The binder covers a patch of a YCII-related domain-containing protein from Mycoplasmatota where a short helical stretch, strand residues and nearby loops meet. The surface mixes charged side chains with a proline and several aromatic rings. All structures and outcomes described here are computed predictions, and none has been confirmed by experiment.

Target sequence: MKTFIYQLKLDPRLYDNHAWTDEGKKAVECHYIRLKEDFEKGIIIHVGRTEDPTYDGFGIVVFNALSIEEAKAYMLDDPAVKGGQMTAKVFPYKQAFHQ

Starting design, an 83-residue minibinder: MKEKAKEFLRKAIERARNRKPGEIVYLVSPEGFRLYYNPESQFLALVLESLDPEDDSQLLKIEKKVSAEEFEKVLEEALKELE

Folding the sequences together gives this model.
């Protein structure tokens, strides 16, 4: 197992409230549920987001996978990424300090 | 990446020129480039940022209110800045 991080950003269009749909809201809800369940299973180490409400804000998911290929597939399967509400990038990640 | 951004903008300008009144314009590229324009809200978002994790360059980012009359001009000016 290796550690990875994927960074999430809200699609720029969704800073226009008119761009939200019920489908998009559900995708973000499913995204939250998936992250919570995978955290409880021990796949995910940490989930958080900045409290900046502007387009500079972002979220992170720190998690374990067998390879960068598996990590990328896991990121792309995120409901909010699949649905187009968020864009994401995945990186190999080192936890220097954590409690 | 710059050449892909120019290609995206040329496509965006063509789409903007051929839009119907009131039509929302939304374009996405494989590289992660985004264009969104809503004539009702007048909200324009143009983001030329790569989704490649090893490429953190951001060539251009515009998010502002733009009238329908200015929309195409803003896209044309963005293309000139990359050329």
């Amino acid at each position: 197992m290796k550690t990875f991080i994927y960074q999430l950003k809200l699609d720029p269009r969704l800073y226009d409230n008119h761009a939200w749909t019920d489908e998009g809201k559900k995708a973000v809800e499913c995204h939250y549920i998936r992250l919570k369940e995978d955290f409880e299973k021990g796949i995910i180490i940490h989930v958080g987001r900045t409290e900046d409400p502007t387009y500079d804000g972002f979220g992170i998911v720190v998690f374990n996978a067998l390879s960068i290929e598996e990590a990328k597939a896991y990121m792309l399967d995120d409901p909010a990424v699949k649905g187009g509400q968020m864009t994401a990038k995945v990186f190999p990640y080192k936890q220097a300090f954590h409690q | 990446m710059k050449e892909k951004a120019k290609e995206f903008l040329r496509k965006a300008i063509e789409r903007a020129r051929n839009r119907k009144p009131g039509e929302i314009v939304y374009l996405v590229s494989p590289e992660g480039f985004r264009l969104y324009y809503n004539p009702e809200s007048q909200f324009l978002a143009l983001v030329l940022e790569s989704l490649d994790p090893e490429d953190d360059s951001q060539l251009l980012k515009i998010e502002k209110k733009v009238s329908a009359e200015e929309f195409e001009k803003v896209l044309e000016e963005a293309l000139k800045e990359l050329e």

The binder faces the target with its strands and their connecting loops. Each variant is made from the parent, meaning the best design so far, and is compared with it. Mutations always refer to the binder.

We begin with Y36Q+P53L. On the binder's second strand, Y36 lies against target R13, D16 and A19 and hydrogen-bonds to D16, while the binder's loop residue P53 rests on target F91. Under these mutations, predicted affinity moves sharply downward. The variant has no reliable placement on the target. Glutamine may be a poor substitute for a broad ring, but either change could be responsible.

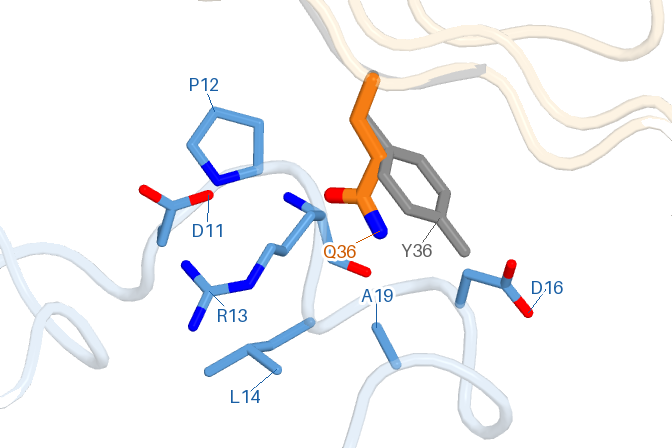
Y36Q laid onto the parent's pose, with the old side chain gray, the new one orange, and target residues including R13, D16 and A19 blue. The close-ups each come from a single predicted structure, whose polar contacts are dashed; the text counts only contacts that most of the models share.

In Y26F+P53G+D55S+K61Q, the first-strand Y26 being replaced hydrogen-bonds to target D11 and R13. Binder P53 meets target F91, binder D55 grazes target K89, and binder K61, on the fourth strand, lies on target Y55 and pairs with target D56. Introducing the four greatly decreases predicted affinity. No dependable complex emerges. Losing the tyrosine hydroxyl, removing a charge and loosening the loop could each contribute.

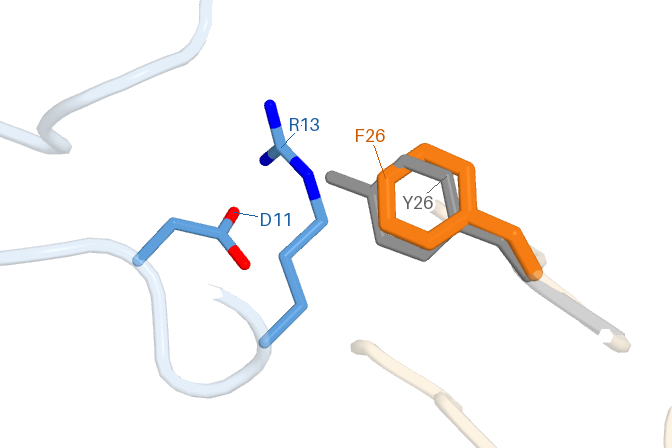
Y26F laid onto the parent's pose, beside target D11 and R13.

Next comes D52Y+S57V+E63M. In the binder's loop, D52 skims target K89 and S57 has no lasting contact, while fourth-strand E63 lies against target Y55. The predicted binding verdict is strongly favorable, and this variant becomes the parent.

Binder M63 now touches target P12, Y15 and Y55, a cluster of rings that plausibly suits flexible, nonpolar methionine better than charged glutamate. The new Y52 and V57 make no persistent contact. Elsewhere, binder E49 gains a hydrogen bond to target Y55, binder D56 forms a salt bridge with target K89, and binder K61 no longer sits near the like charge of target K9. Methionine is the most visible explanation, but the loop mutations may share the credit.

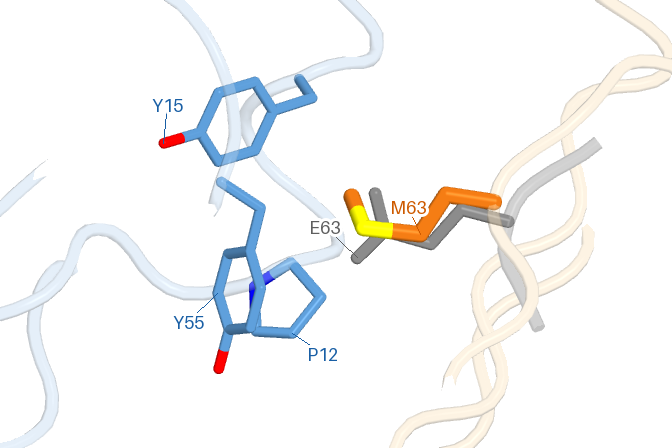
E63M with target P12, Y15 and Y55.

Y36H+F43M+S50P+K61R revisits binder Y36 and K61. It also replaces third-strand F43, which covers target Y15 and D16, and loop residue S50, whose backbone hydrogen-bonds to target K89. All told, the variant is predicted to bind much more weakly. Binder H36 keeps the bond to target D16 but misses A19, and binder M43 misses target Y15. Binder R61 preserves the salt bridge but approaches positive target K9. The loop loses contacts with target Y55, K89 and F91, perhaps because proline reshapes it.

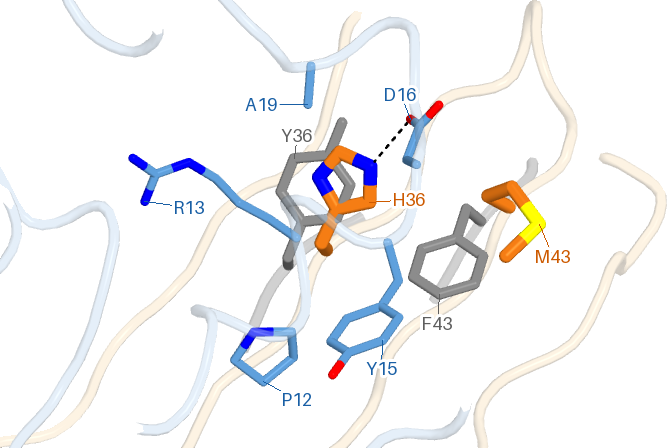
Y36H and F43M with target P12, R13, Y15, D16 and A19.

Y26K+E49L replaces two hydrogen-bonding side chains, the tyrosine serving target D11 and R13 and the loop glutamate serving target Y55. Its modelled binding trails the parent's by a wide margin. The prediction settles on no clear arrangement. Lysine might be repelled by target R13, and a leucine side chain cannot hydrogen-bond.

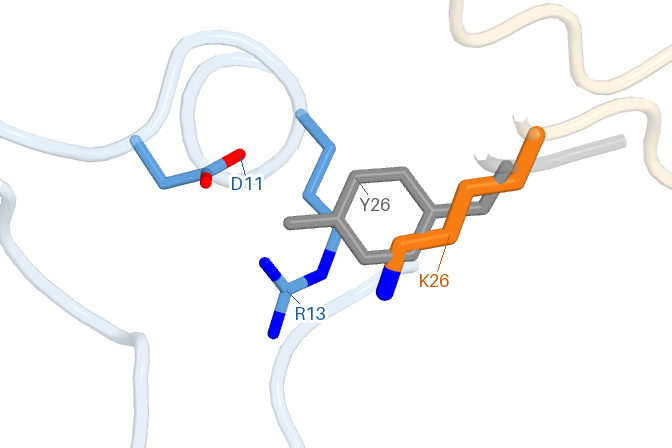
Y26K with target D11 and R13.

Y36F+E49S removes the hydroxyl from the tyrosine bonded to target D16 and shortens the residue bonded to target Y55. The binder is now expected to bind far less readily. Its position on the target becomes uncertain. A ring alone may be insufficient at binder position 36, or serine may be too short at 49.

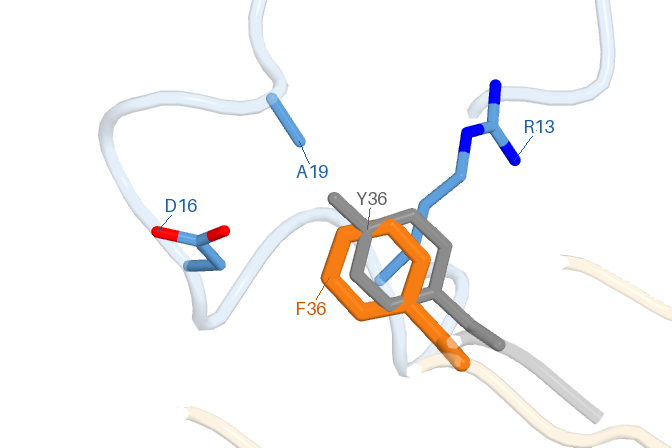
Y36F with target R13, D16 and A19.

S50Y+K61L changes the serine whose backbone holds target K89 and the lysine that meets target Y55 and D56. Under this pair, predicted affinity moves downward. Binder L61 still rests on target Y55 but cannot form the salt bridge. Binder Y50 makes no steady contact, and binder P53 leaves target F91, suggesting that the bulky tyrosine disturbs the loop.

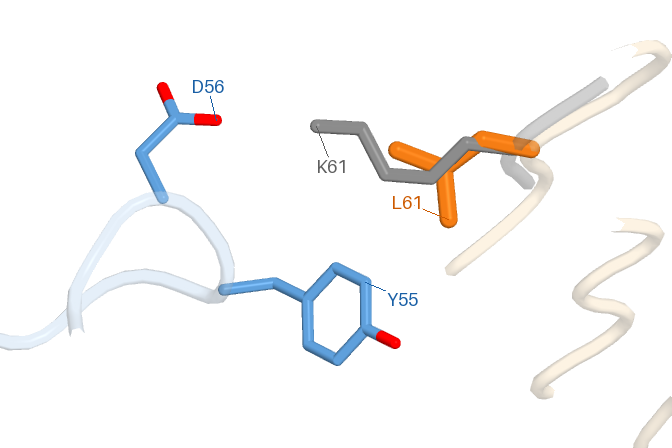
K61L with target Y55 and D56.

L51N+K61H+M63F+A68P alters the loop leucine on target T87, the same lysine, the methionine among target P12, Y15 and Y55, and a second-helix alanine without target contact. Introducing them leaves predicted affinity about unchanged, and the parent stays. Binder F63 reaches the same rings as methionine, H61 keeps target Y55 without the salt bridge, and N51 only brushes target K89. The leucine contact and salt bridge may be dispensable, though gains and losses could also be cancelling.

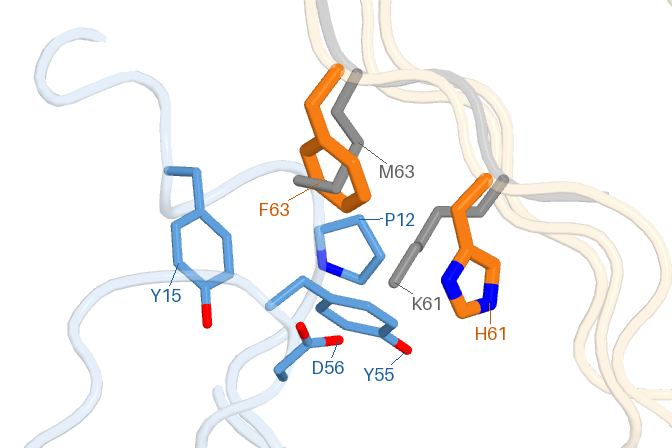
M63F and K61H with target P12, Y15, Y55 and D56.

V28T+D55E changes a first-strand residue and a loop residue, neither in steady contact with the target in this parent. Looking at the pair, the computed verdict is favorable, and both are carried forward. Neither new residue makes a stable contact, and the backbone bond from binder S50 to target K89 disappears. The contacts do not explain the gain.

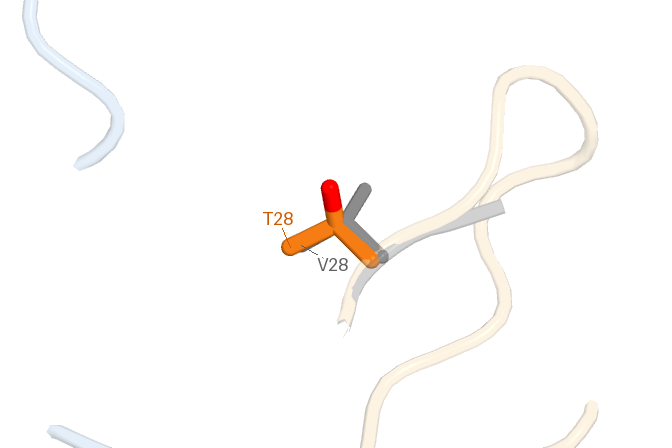
V28T, with no target residue close enough to be drawn.

R34Y+N38Y acts on the binder's second strand, where R34 forms a salt bridge with target D11 and leans on P12, and N38 hydrogen-bonds to target D16. Overall, the variant is predicted to bind far more weakly. There is no trustworthy complex to inspect. Two large rings may crowd the site, and tyrosine cannot replace arginine's charge.

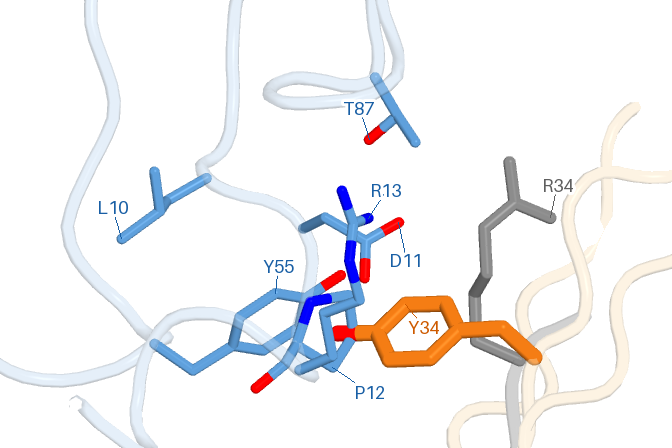
R34Y laid onto the parent's pose, with target residues including D11, P12 and R13.

L9I+I24V+Q42E+Q58I spans the binder's first helix, two loop positions and third strand, all at residues with no regular target contact. Its predicted binding surpasses the parent's, so it becomes the new parent. The replacements also stay off the target. However, binder E40 now meets target H18 and binder S50 regains its bond to target K89, while binder N38 loses its bond to target D16. An indirect adjustment of fit is plausible, with no single mutation identifiable as the cause.

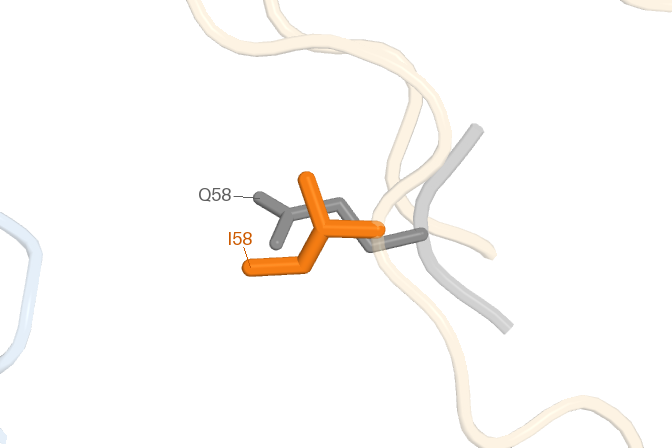
Q58I, with no target residue near enough to be shown.

Now consider N38T+E40T+E49Q+E55Y. Binder N38 grazes target D16 and H18, and binder E40 rests on that histidine. In this parent, binder E49 pairs with target K9 and bonds to target Y55, while binder E55 has a backbone hydrogen bond to target K89. So mutated, the binder is expected to engage much less readily. It finds no convincing placement. Removing three negative charges may matter against a lysine-bearing surface, but the effects cannot be separated.

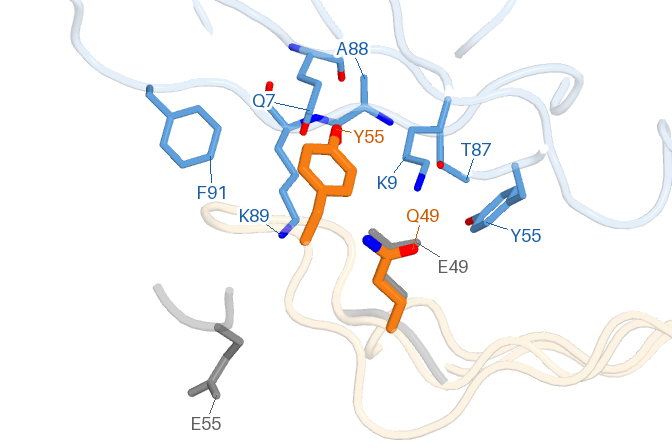
E55Y and E49Q laid onto the parent's pose, with target residues including K9, Y55 and K89.

F43N+L51D puts polar side chains in place of the phenylalanine on target Y15 and D16 and the leucine on target T87. With these changes, computed affinity falls steeply. Binder N43 gains a hydrogen bond to target D16 but loses Y15, and binder D51 only skims target K89. A new hydrogen bond apparently need not repay lost nonpolar packing, since polar groups must give up water to form it.

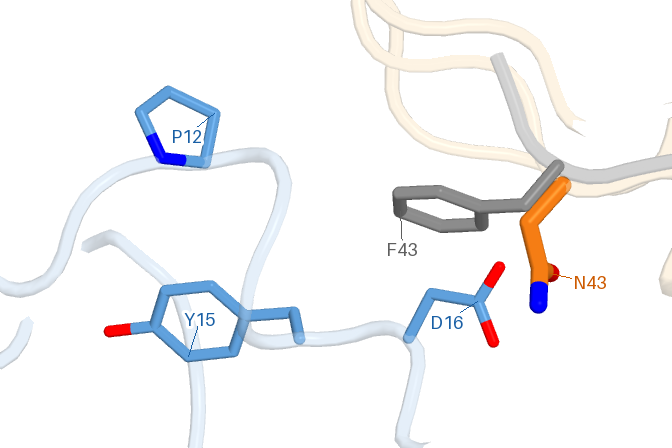
F43N with target P12, Y15 and D16.

F43A+Y52D+K61H+M63K replaces three residues that together cover target P12, Y15, D16, Y55 and D56, plus the loop tyrosine that now brushes target K89. Introducing the set greatly lowers predicted affinity. Binder A43 retains only target D16, binder residues D52, H61 and K63 have no steady contact, and binder E40 leaves target H18. A new salt bridge from binder E49 to target K89 does not compensate. Uncovering the target's rings is the likely cost.

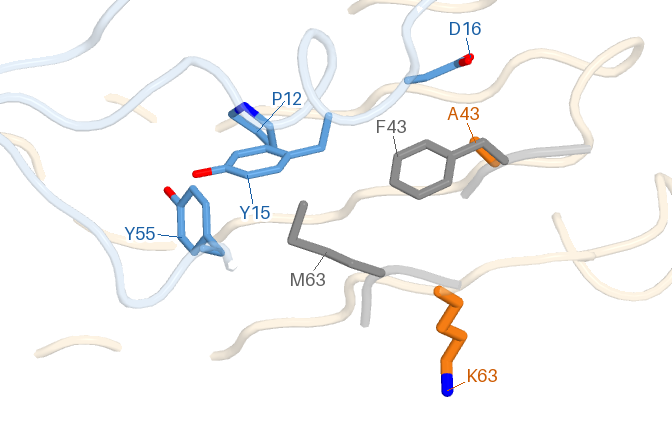
M63K and F43A with target P12, Y15, D16 and Y55.

F43G+L51N+I58V again changes the partners of target Y15, D16 and T87, along with a noncontacting loop isoleucine. The predicted verdict is strongly unfavorable. Binder G43 loses contact, N51 barely reaches target A88 and K89, and binder E40 again leaves target H18. Because L51N appeared earlier in a neutral variant, suspicion falls mainly on glycine, which removes the ring and tends to destabilize strands.

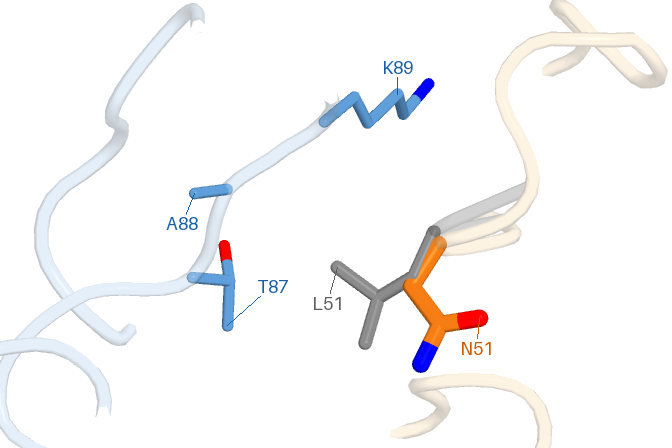
L51N with target T87, A88 and K89.

E49Q+S50A+Y52D+E55I stays within the binder's loop, where E49 holds target K9 and Y55 and the other three residues meet target K89. Taken together, the variant is predicted to bind more weakly. Both backbone bonds to target K89 survive, as such bonds need no particular side chain, and binder D52 still brushes it. Binder Q49 keeps the hydrogen bond to target Y55 but loses the salt bridge to K9. That missing charge is a reasonable explanation, though it is not isolated.

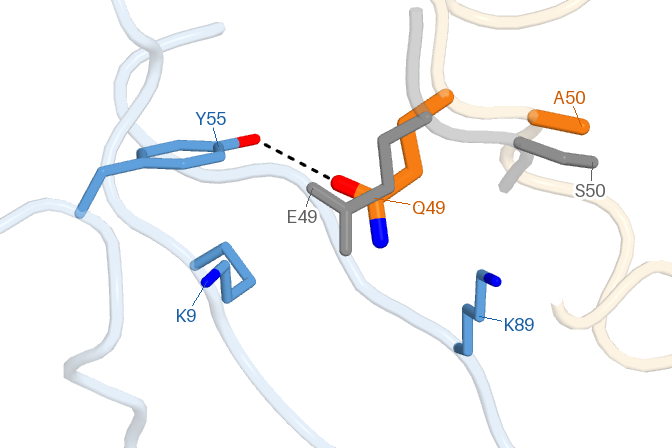
E49Q and S50A with target K9, Y55 and K89.

S41Q+E49L+Y52D+M63Q replaces a loop serine that bonds to target D16 and touches H18, together with the partners of target K9, K89 and the P12, Y15 and Y55 cluster. Its modelled binding falls far behind the parent's. No reliable bound structure results. The chemistry seems mismatched twice over, with leucine where a charge was paired and polar glutamine where methionine met rings.

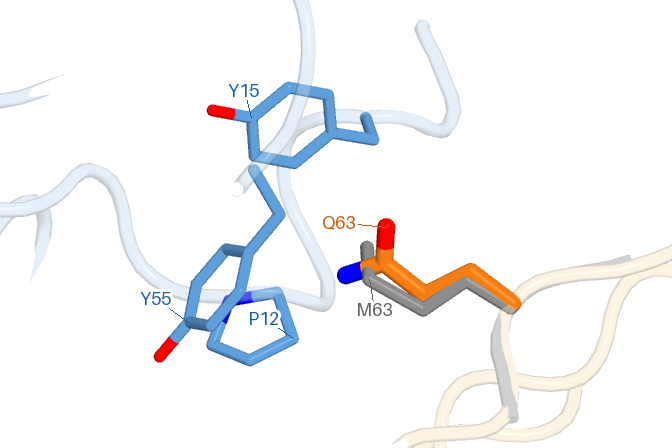
M63Q laid onto the parent's pose, with target P12, Y15 and Y55.

A45T+L51D+Y52D+E77K changes a third-strand alanine on target P12, the leucine on target T87, the tyrosine near target K89 and a noncontacting second-helix glutamate. The binder is now predicted to bind less readily. Its T45 still touches target P12, while both aspartates make only glancing contact. Binder R34 slips off target P12, and binder E49 loses its salt bridge to target K9. The larger threonine or the more acidic loop may displace these neighbours.

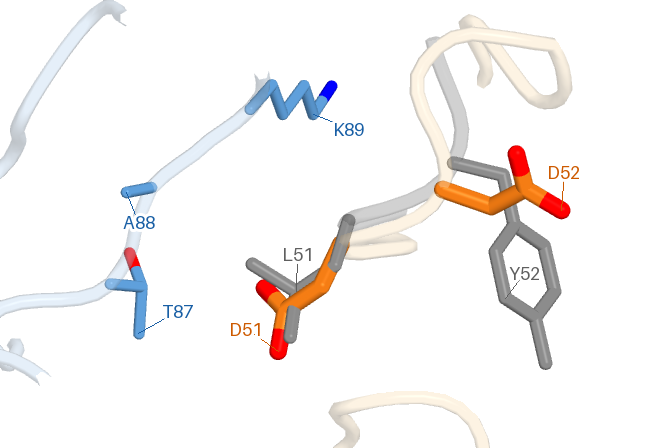
L51D and Y52D with target T87, A88 and K89.

The best design overall combines D52Y+S57V+E63M, V28T+D55E and L9I+I24V+Q42E+Q58I, and is predicted to bind far better than the start.

Final sequence: MKEKAKEFIRKAIERARNRKPGEVVYLTSPEGFRLYYNPESEFLALVLESLYPEEDVILLKIMKKVSAEEFEKVLEEALKELE

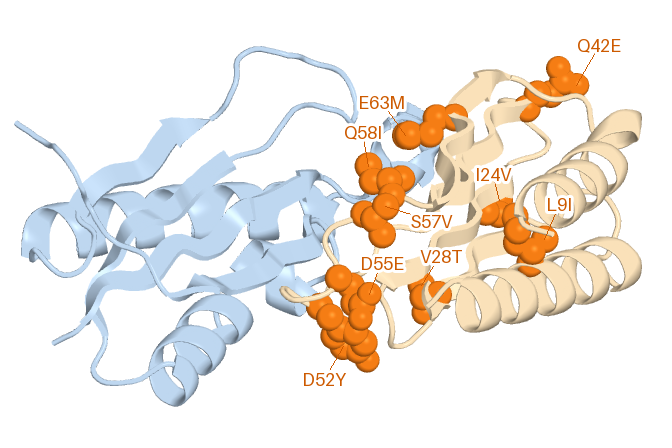
The whole final complex, with the target pale blue, the binder pale orange and side chains that differ from the start as orange spheres.

The predictions favor nonpolar cover for target P12, Y15 and Y55. The binder supplies it with methionine, or possibly phenylalanine, at 63 and phenylalanine at 43, supported by compact A45 and V47. Around this, they favor tyrosines at binder positions 26 and 36, arginine at 34 and serine at 41, which give polar partners to target D11, R13 and D16.

In the binder's loop, the preferred arrangement has glutamate at 49 reaching target K9 and Y55, backbone bonds to target K89, and proline at 53 on target F91. Binder L51 and K61 add contacts but appear more negotiable. Positions outside the interface also deserve attention, since two predicted gains came entirely from them.

The predictions discourage small or polar residues at binder position 43, charged or polar ones at 63, removing the charge at 34 or 49, replacing the tyrosines at 26 and 36, and proline or a bulky ring at 50. Every variant that restored aspartate at 52 also fared worse. Because mutations always came in groups, each of these preferences is an inference from combinations.